# Shaping a minibinder against the toxin RelE

A methionine, with its long, flexible, oily side chain, sits on a helix of the target amid charged and polar neighbors. The target is the addiction module toxin RelE from the Parcubacteria group, and the binder is a helical protein of 76 residues. All structures and binding outcomes here come from computation, not measurement.

Target sequence: MPTEFFVKIPPSVQKSMRKIPFPWIERIRMTIDSISIEPFQGEKMLGRYKHARKVRVWPYRIIYVVDKVNKVVSLIEVDHRGSMSYD

Starting binder: MKKREKLRKKAEAFAKKTAKKLKKAMDKNDLEEMRKIYREFRDIAKDGFAVKDEDGNPIPFPGFGAFNRFLNELLQ

That methionine is the target's Met30, initially covered by the binder's second and third helices. Each candidate applies one or more swaps to the baseline, the best design so far, and is compared with it.

## The loop and second helix

The first candidate has leucine in place of Phe61, a binder loop residue that grazes the target's Ile37. It is a poorer predicted binder. No reliable pose emerges, and so faint an original contact does little to explain why.

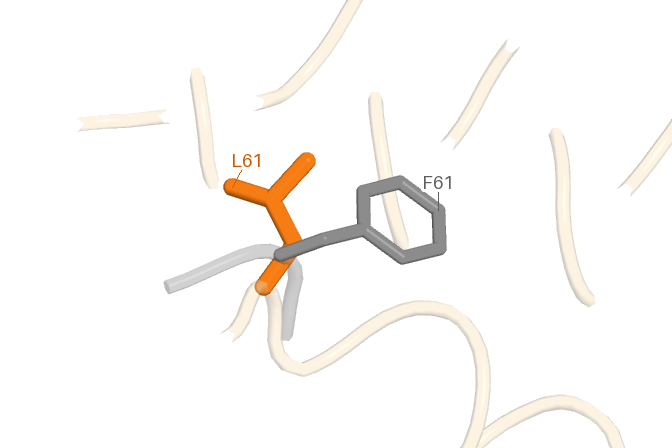
Leucine in place of Phe61, overlaid on the baseline pose with no target residue near enough to draw; close-ups show old side chains in gray, new ones in orange and target residues in blue. Each close-up shows one of several predicted models, with close polar atoms joined by dashes; the text goes by what most predictions agree on, which may be fewer bonds.

Next comes isoleucine in place of Ala45, a second-helix residue with no steady target contact. The result is a far better predicted binder, and it becomes the baseline. Ile45 only brushes the target's Glu38, but the pose shifts: binder Leu22 meets target Met30, while binder Tyr38 leaves target Pro23 and Glu26. The larger side chain may help indirectly, by changing how the helices sit.

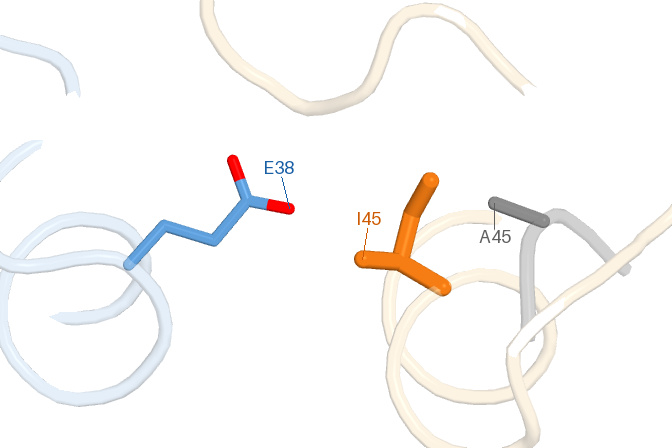
Isoleucine in place of Ala45 near target Glu38, with the old binder overlaid on the new pose.

In this pose, the binder's Arg42 forms salt bridges with target Glu4 and Asp33 and packs against Ile37. Tyrosine in place of Arg42 makes a far poorer predicted binder, with no dependable pose. A neutral ring probably cannot substitute for a positive charge between these acids.

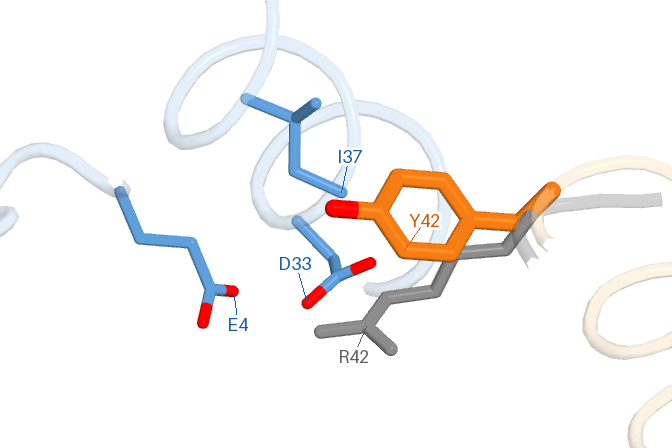
Tyrosine in place of Arg42, overlaid on the baseline pose beside target Glu4, Asp33 and Ile37.

## The start of the third helix and its surroundings

The binder's Gly65 lies just within reach of target Glu38 and Gln41. With isoleucine in place of Gly65, the candidate is a far poorer predicted binder and cannot be placed with confidence. This particular baseline may accommodate a branched side chain badly here.

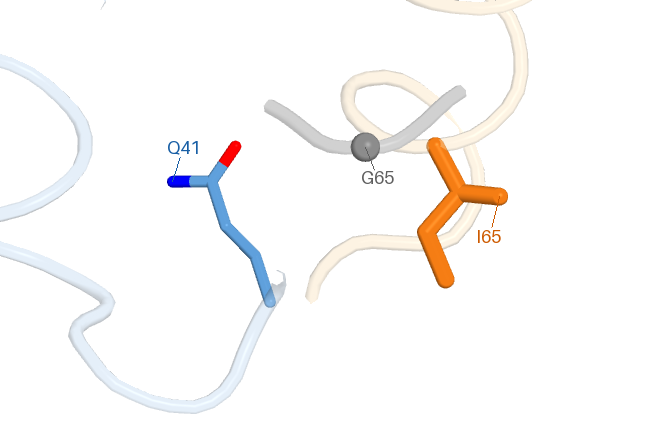
Isoleucine in place of Gly65, overlaid on the baseline pose near target Gln41.

Next door, binder Phe64 rests on the target's Ser34, Ile37 and Glu38. Histidine in place of Phe64 yields a poorer predicted binder. Histidine hydrogen-bonds to Glu38 but loses Ile37, as does binder Lys46. The new polar bonds apparently fail to repay the lost hydrophobic packing.

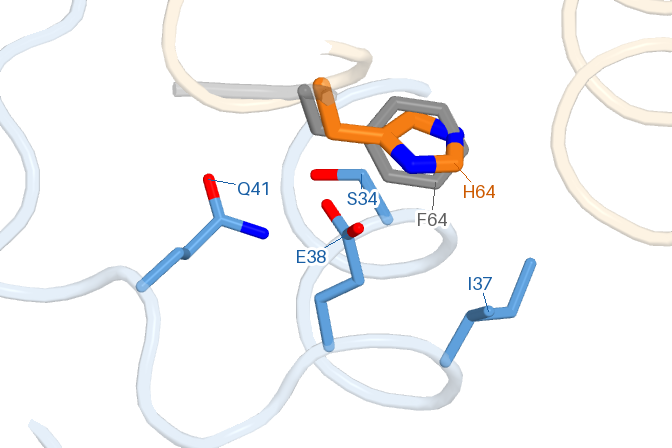
Histidine in place of Phe64, with target Ser34, Ile37, Glu38 and Gln41.

One candidate combines phenylalanine in place of Leu22, phenylalanine in place of Tyr38 and isoleucine in place of Gly65. In the baseline, binder Leu22 and Tyr38 pack on target Met30, and Tyr38 hydrogen-bonds to Asp33 and the backbone of Met30 and Ser34; Gly65 makes only glancing contact. This is a far poorer predicted binder. The pose shifts, leaving binder Phe22 without a steady partner, Phe38 against target Glu26, Arg27 and Met30, and Ile65 against Gln41. Losing the tyrosine's hydrogen bonds may contribute, but the swaps cannot be judged separately here.

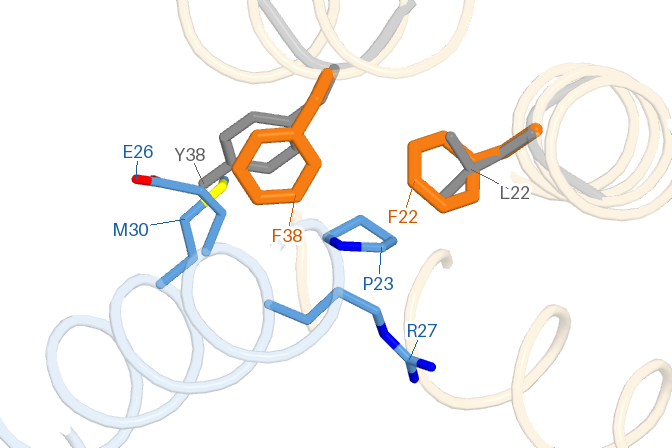
Phenylalanine in place of both Tyr38 and Leu22, with target Pro23, Glu26, Arg27 and Met30 and the old binder overlaid on the new pose.

Glutamine in place of Phe64 removes the binder's ring from target Ser34, Ile37 and Glu38. A far poorer predicted binder results, without a credible pose. Like histidine, glutamine is polar, suggesting that this patch prefers a broad nonpolar surface.

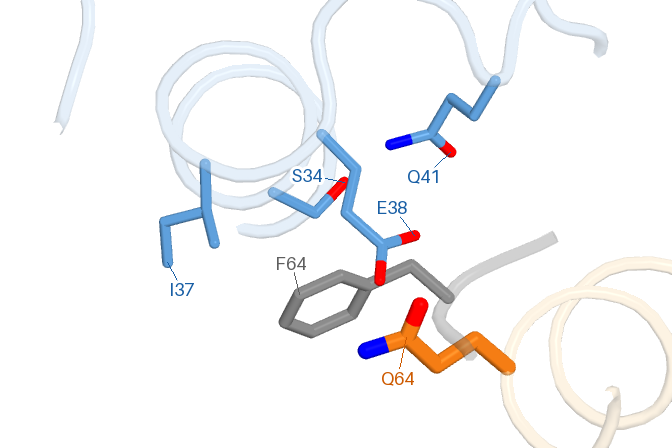
Glutamine in place of Phe64, overlaid on the baseline pose with target Ser34, Ile37, Glu38 and Gln41.

## The acidic edge

The next candidate carries lysine in place of Glu12, tyrosine in place of Lys46 and proline in place of Gly63. Binder Glu12 has no steady contact, Gly63 skims target Glu38, and Lys46 pairs with target Glu4 while packing on Pro2 and Ile37. Together the swaps give a far poorer predicted binder. Tyr46 packs on target Met1, Pro2 and Ile37 but forms no salt bridge, and binder Asn68 loses its hydrogen bond to target Arg27. The missing charge pair is a plausible cause, though the other swaps may matter too.

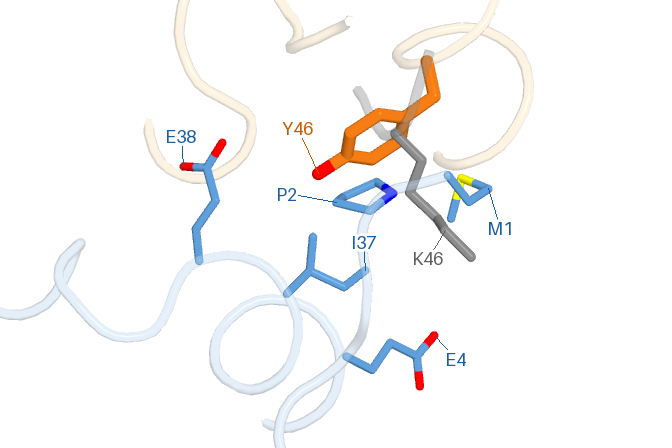
Tyrosine in place of Lys46, with target Met1, Pro2, Glu4, Ile37 and Glu38.

Histidine in place of Arg42 alters the binder's link to target Glu4, Asp33 and Ile37. This candidate is a poorer predicted binder. Only the Ile37 contact survives, probably because histidine is shorter and usually uncharged.

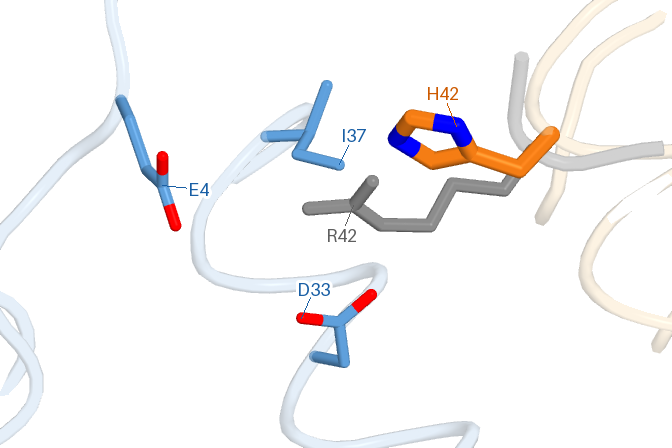
Histidine in place of Arg42, with target Glu4, Asp33 and Ile37.

## Around the target's Arg27 and Met30

The binder's Leu22 touches target Met30, its Leu71 touches Arg27, and its Leu75 touches Trp24 and Trp58. Glycine in place of Leu22, tyrosine in place of Leu71 and methionine in place of Leu75 make a far poorer predicted binder. No trustworthy pose is found. Glycine removes packing and tends to weaken helices, while tyrosine adds bulk, but no single swap can be blamed.

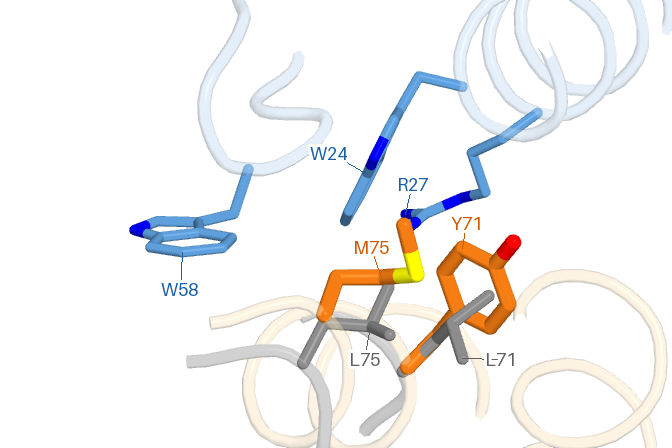
Tyrosine in place of Leu71 and methionine in place of Leu75, overlaid on the baseline pose with target Trp24, Arg27 and Trp58.

Another candidate has phenylalanine in place of Leu22, threonine in place of Leu31 and alanine in place of Phe61. Binder Leu22 lies on target Met30, Leu31 lies on target Phe22 and Glu26, and Phe61 now has no steady contact. This is a better predicted binder, and all three swaps join Ile45 in the baseline. The binder's new Phe22 spans target Arg27 and Met30, Thr31 keeps Glu26, and Ala61 grazes Glu38. Binder Arg35 also reaches target Met30. Fuller coverage of the methionine may help, though the gain belongs to the set.

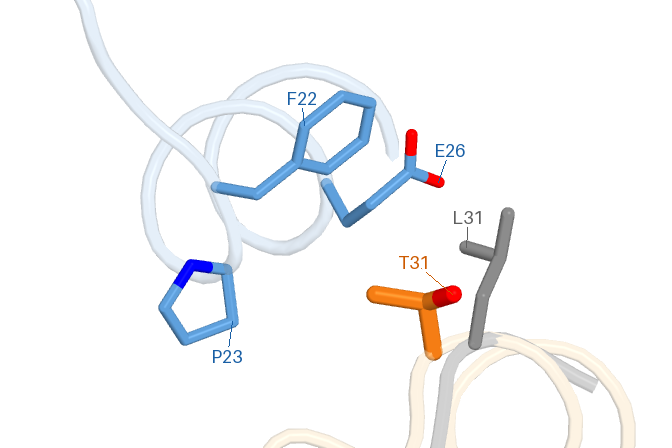
Threonine in place of Leu31, with target Phe22, Pro23 and Glu26.

Phenylalanine in place of Tyr38, now alone, removes the hydroxyl from the binder residue that hydrogen-bonds to target Asp33 and the backbone of Met30 and Ser34. It proves a poorer predicted binder. The ring packs on target Phe22, Pro23, Glu26, Arg27 and Met30, without those bonds. Wider packing seems not to replace a well-placed polar anchor.

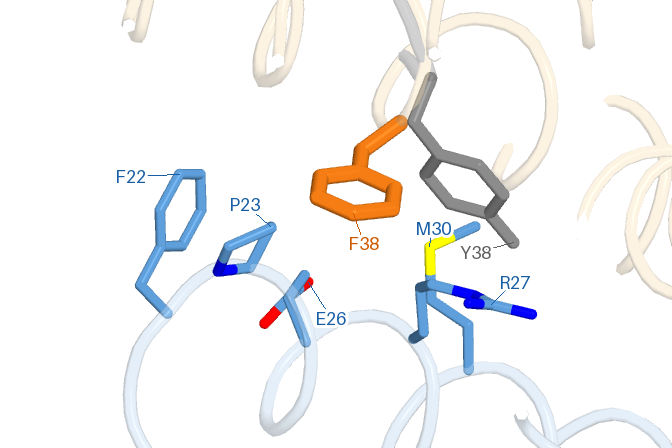
Phenylalanine in place of Tyr38, with target Phe22, Pro23, Glu26, Arg27 and Met30.

## The third helix and its neighbors

Binder Phe64 still covers target Ser34, Ile37 and Glu38, and its backbone hydrogen-bonds to Glu38. Isoleucine in place of Phe64 produces a poorer predicted binder. The same contacts persist, so they do not explain the decline. The flat ring may simply fit better than a branched chain.

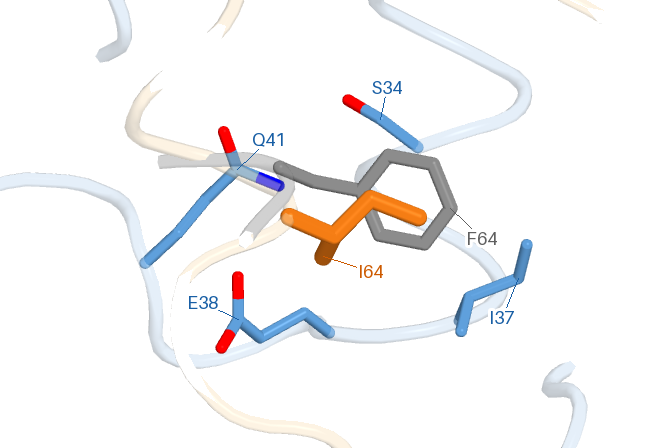
Isoleucine in place of Phe64, with target Ser34, Ile37, Glu38 and Gln41.

Tyrosine in place of Phe70 changes a binder residue with no steady target contact. The candidate is an essentially equal predicted binder, and the baseline stands. Tyr70 also stays clear of the target, which probably explains the indifference.

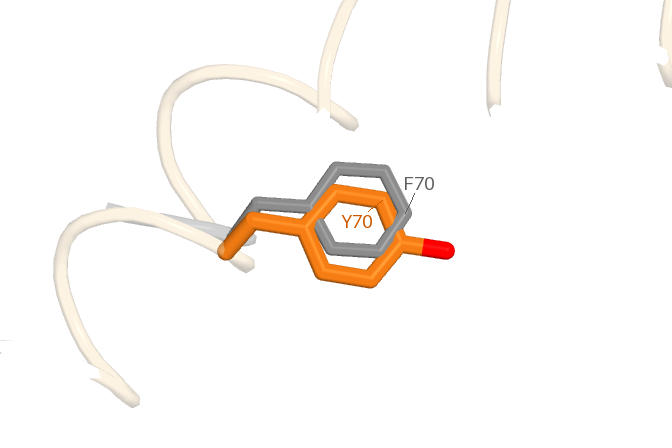
Tyrosine in place of Phe70, with no target residue near enough to draw.

Isoleucine in place of Gly65 returns, now that the binder's glycine backbone hydrogen-bonds to target Glu38. This time it is a comparable predicted binder, and glycine stays. Ile65 exchanges that bond for packing on target Gln41. The swap's earlier cost evidently depends on the surrounding sequence.

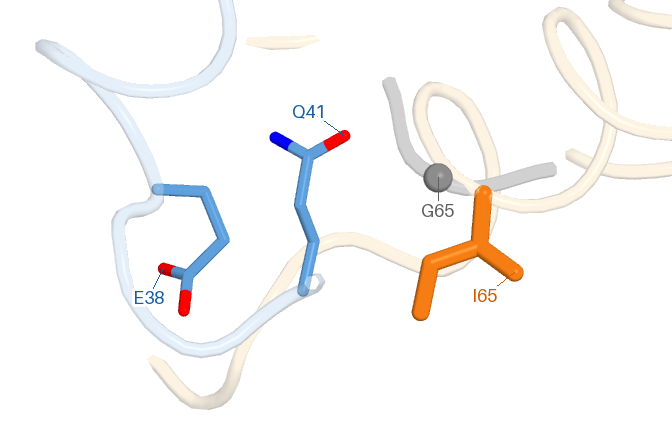
Isoleucine in place of Gly65, with target Glu38 and Gln41.

Lysine in place of Ala13 is then combined with phenylalanine in place of Tyr38 and isoleucine in place of Gly65. Binder Ala13 has no steady contact, while Tyr38 bonds to the target helix around Asp33 and Gly65 bonds to target Glu38. The combination is a far poorer predicted binder, lacking a reliable pose. The missing hydroxyl probably contributes, but alone it costs less, so Lys13 or the combination may add to the loss.

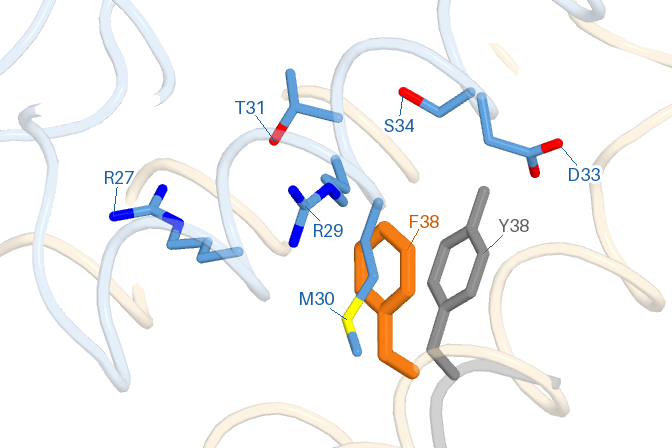
Phenylalanine in place of Tyr38, overlaid on the baseline pose with target Arg27, Met30, Asp33 and Ser34.

A related candidate has phenylalanine in place of Tyr38, threonine in place of Ile44 and isoleucine in place of Gly65. Binder Ile44 has no steady contact, and Tyr38 and Gly65 start with the same hydrogen bonds. It is a poorer predicted binder. The pose shifts: Phe38 again moves toward target Phe22 and Pro23, Ile65 packs on Glu38 and Gln41, and Thr44 remains out of contact. The binder's Phe22 leaves target Arg27 and Met30. Loss of the tyrosine anchor is again a likely contributor.

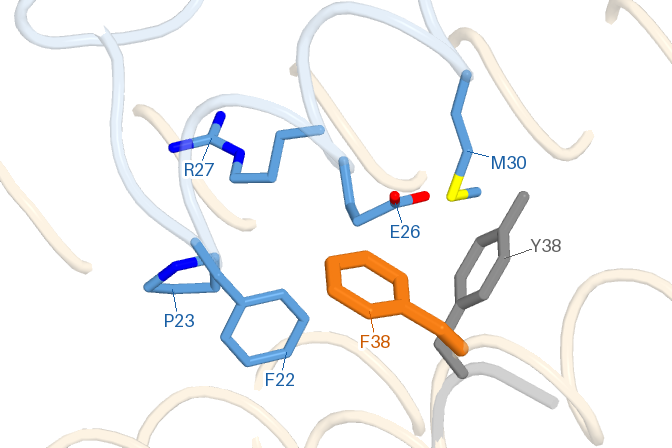
Phenylalanine in place of Tyr38, with target Phe22, Pro23, Glu26, Arg27 and Met30 and the old binder overlaid on the new pose.

## What the target asks of a binder

The best design carries Phe22, Thr31, Ile45 and Ala61. It is a far better predicted binder than the starting design, and its interface is modelled with confidence.

Final binder: MKKREKLRKKAEAFAKKTAKKFKKAMDKNDTEEMRKIYREFRDIIKDGFAVKDEDGNPIPAPGFGAFNRFLNELLQ

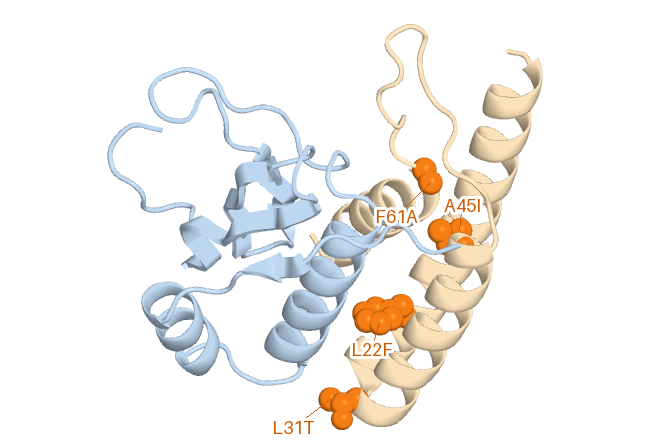
The final complex, with the target pale blue, the binder pale orange and the side chains changed from the start as orange spheres.

The predictions favor a binder that covers the target's Met30 and meets the polar groups around it. At binder position 38 they favor tyrosine, which both packs and hydrogen-bonds. Position 42 suits a long, positive arginine facing target Asp33, and position 64 suits phenylalanine over target Ser34, Ile37 and Glu38. Isoleucine is preferred to alanine at position 45 despite little direct contact. Phe22, Thr31 and Ala61 are supported only as a group, and evidence for Lys46 opposite target Glu4 also comes from combined swaps.

Farther along, binder Asn68 and Asn72 hydrogen-bond to target Arg27 and the backbone of Arg56, while Leu71 packs on Arg27 and Leu75 on Trp58. These contacts recur in the models, but none is tested alone.

The predictions argue against removing the hydroxyl at binder position 38, losing the charge at 42, or using polar or smaller branched side chains at 64. Bulk at 65 offers no predicted gain and can be costly, depending on the rest of the binder.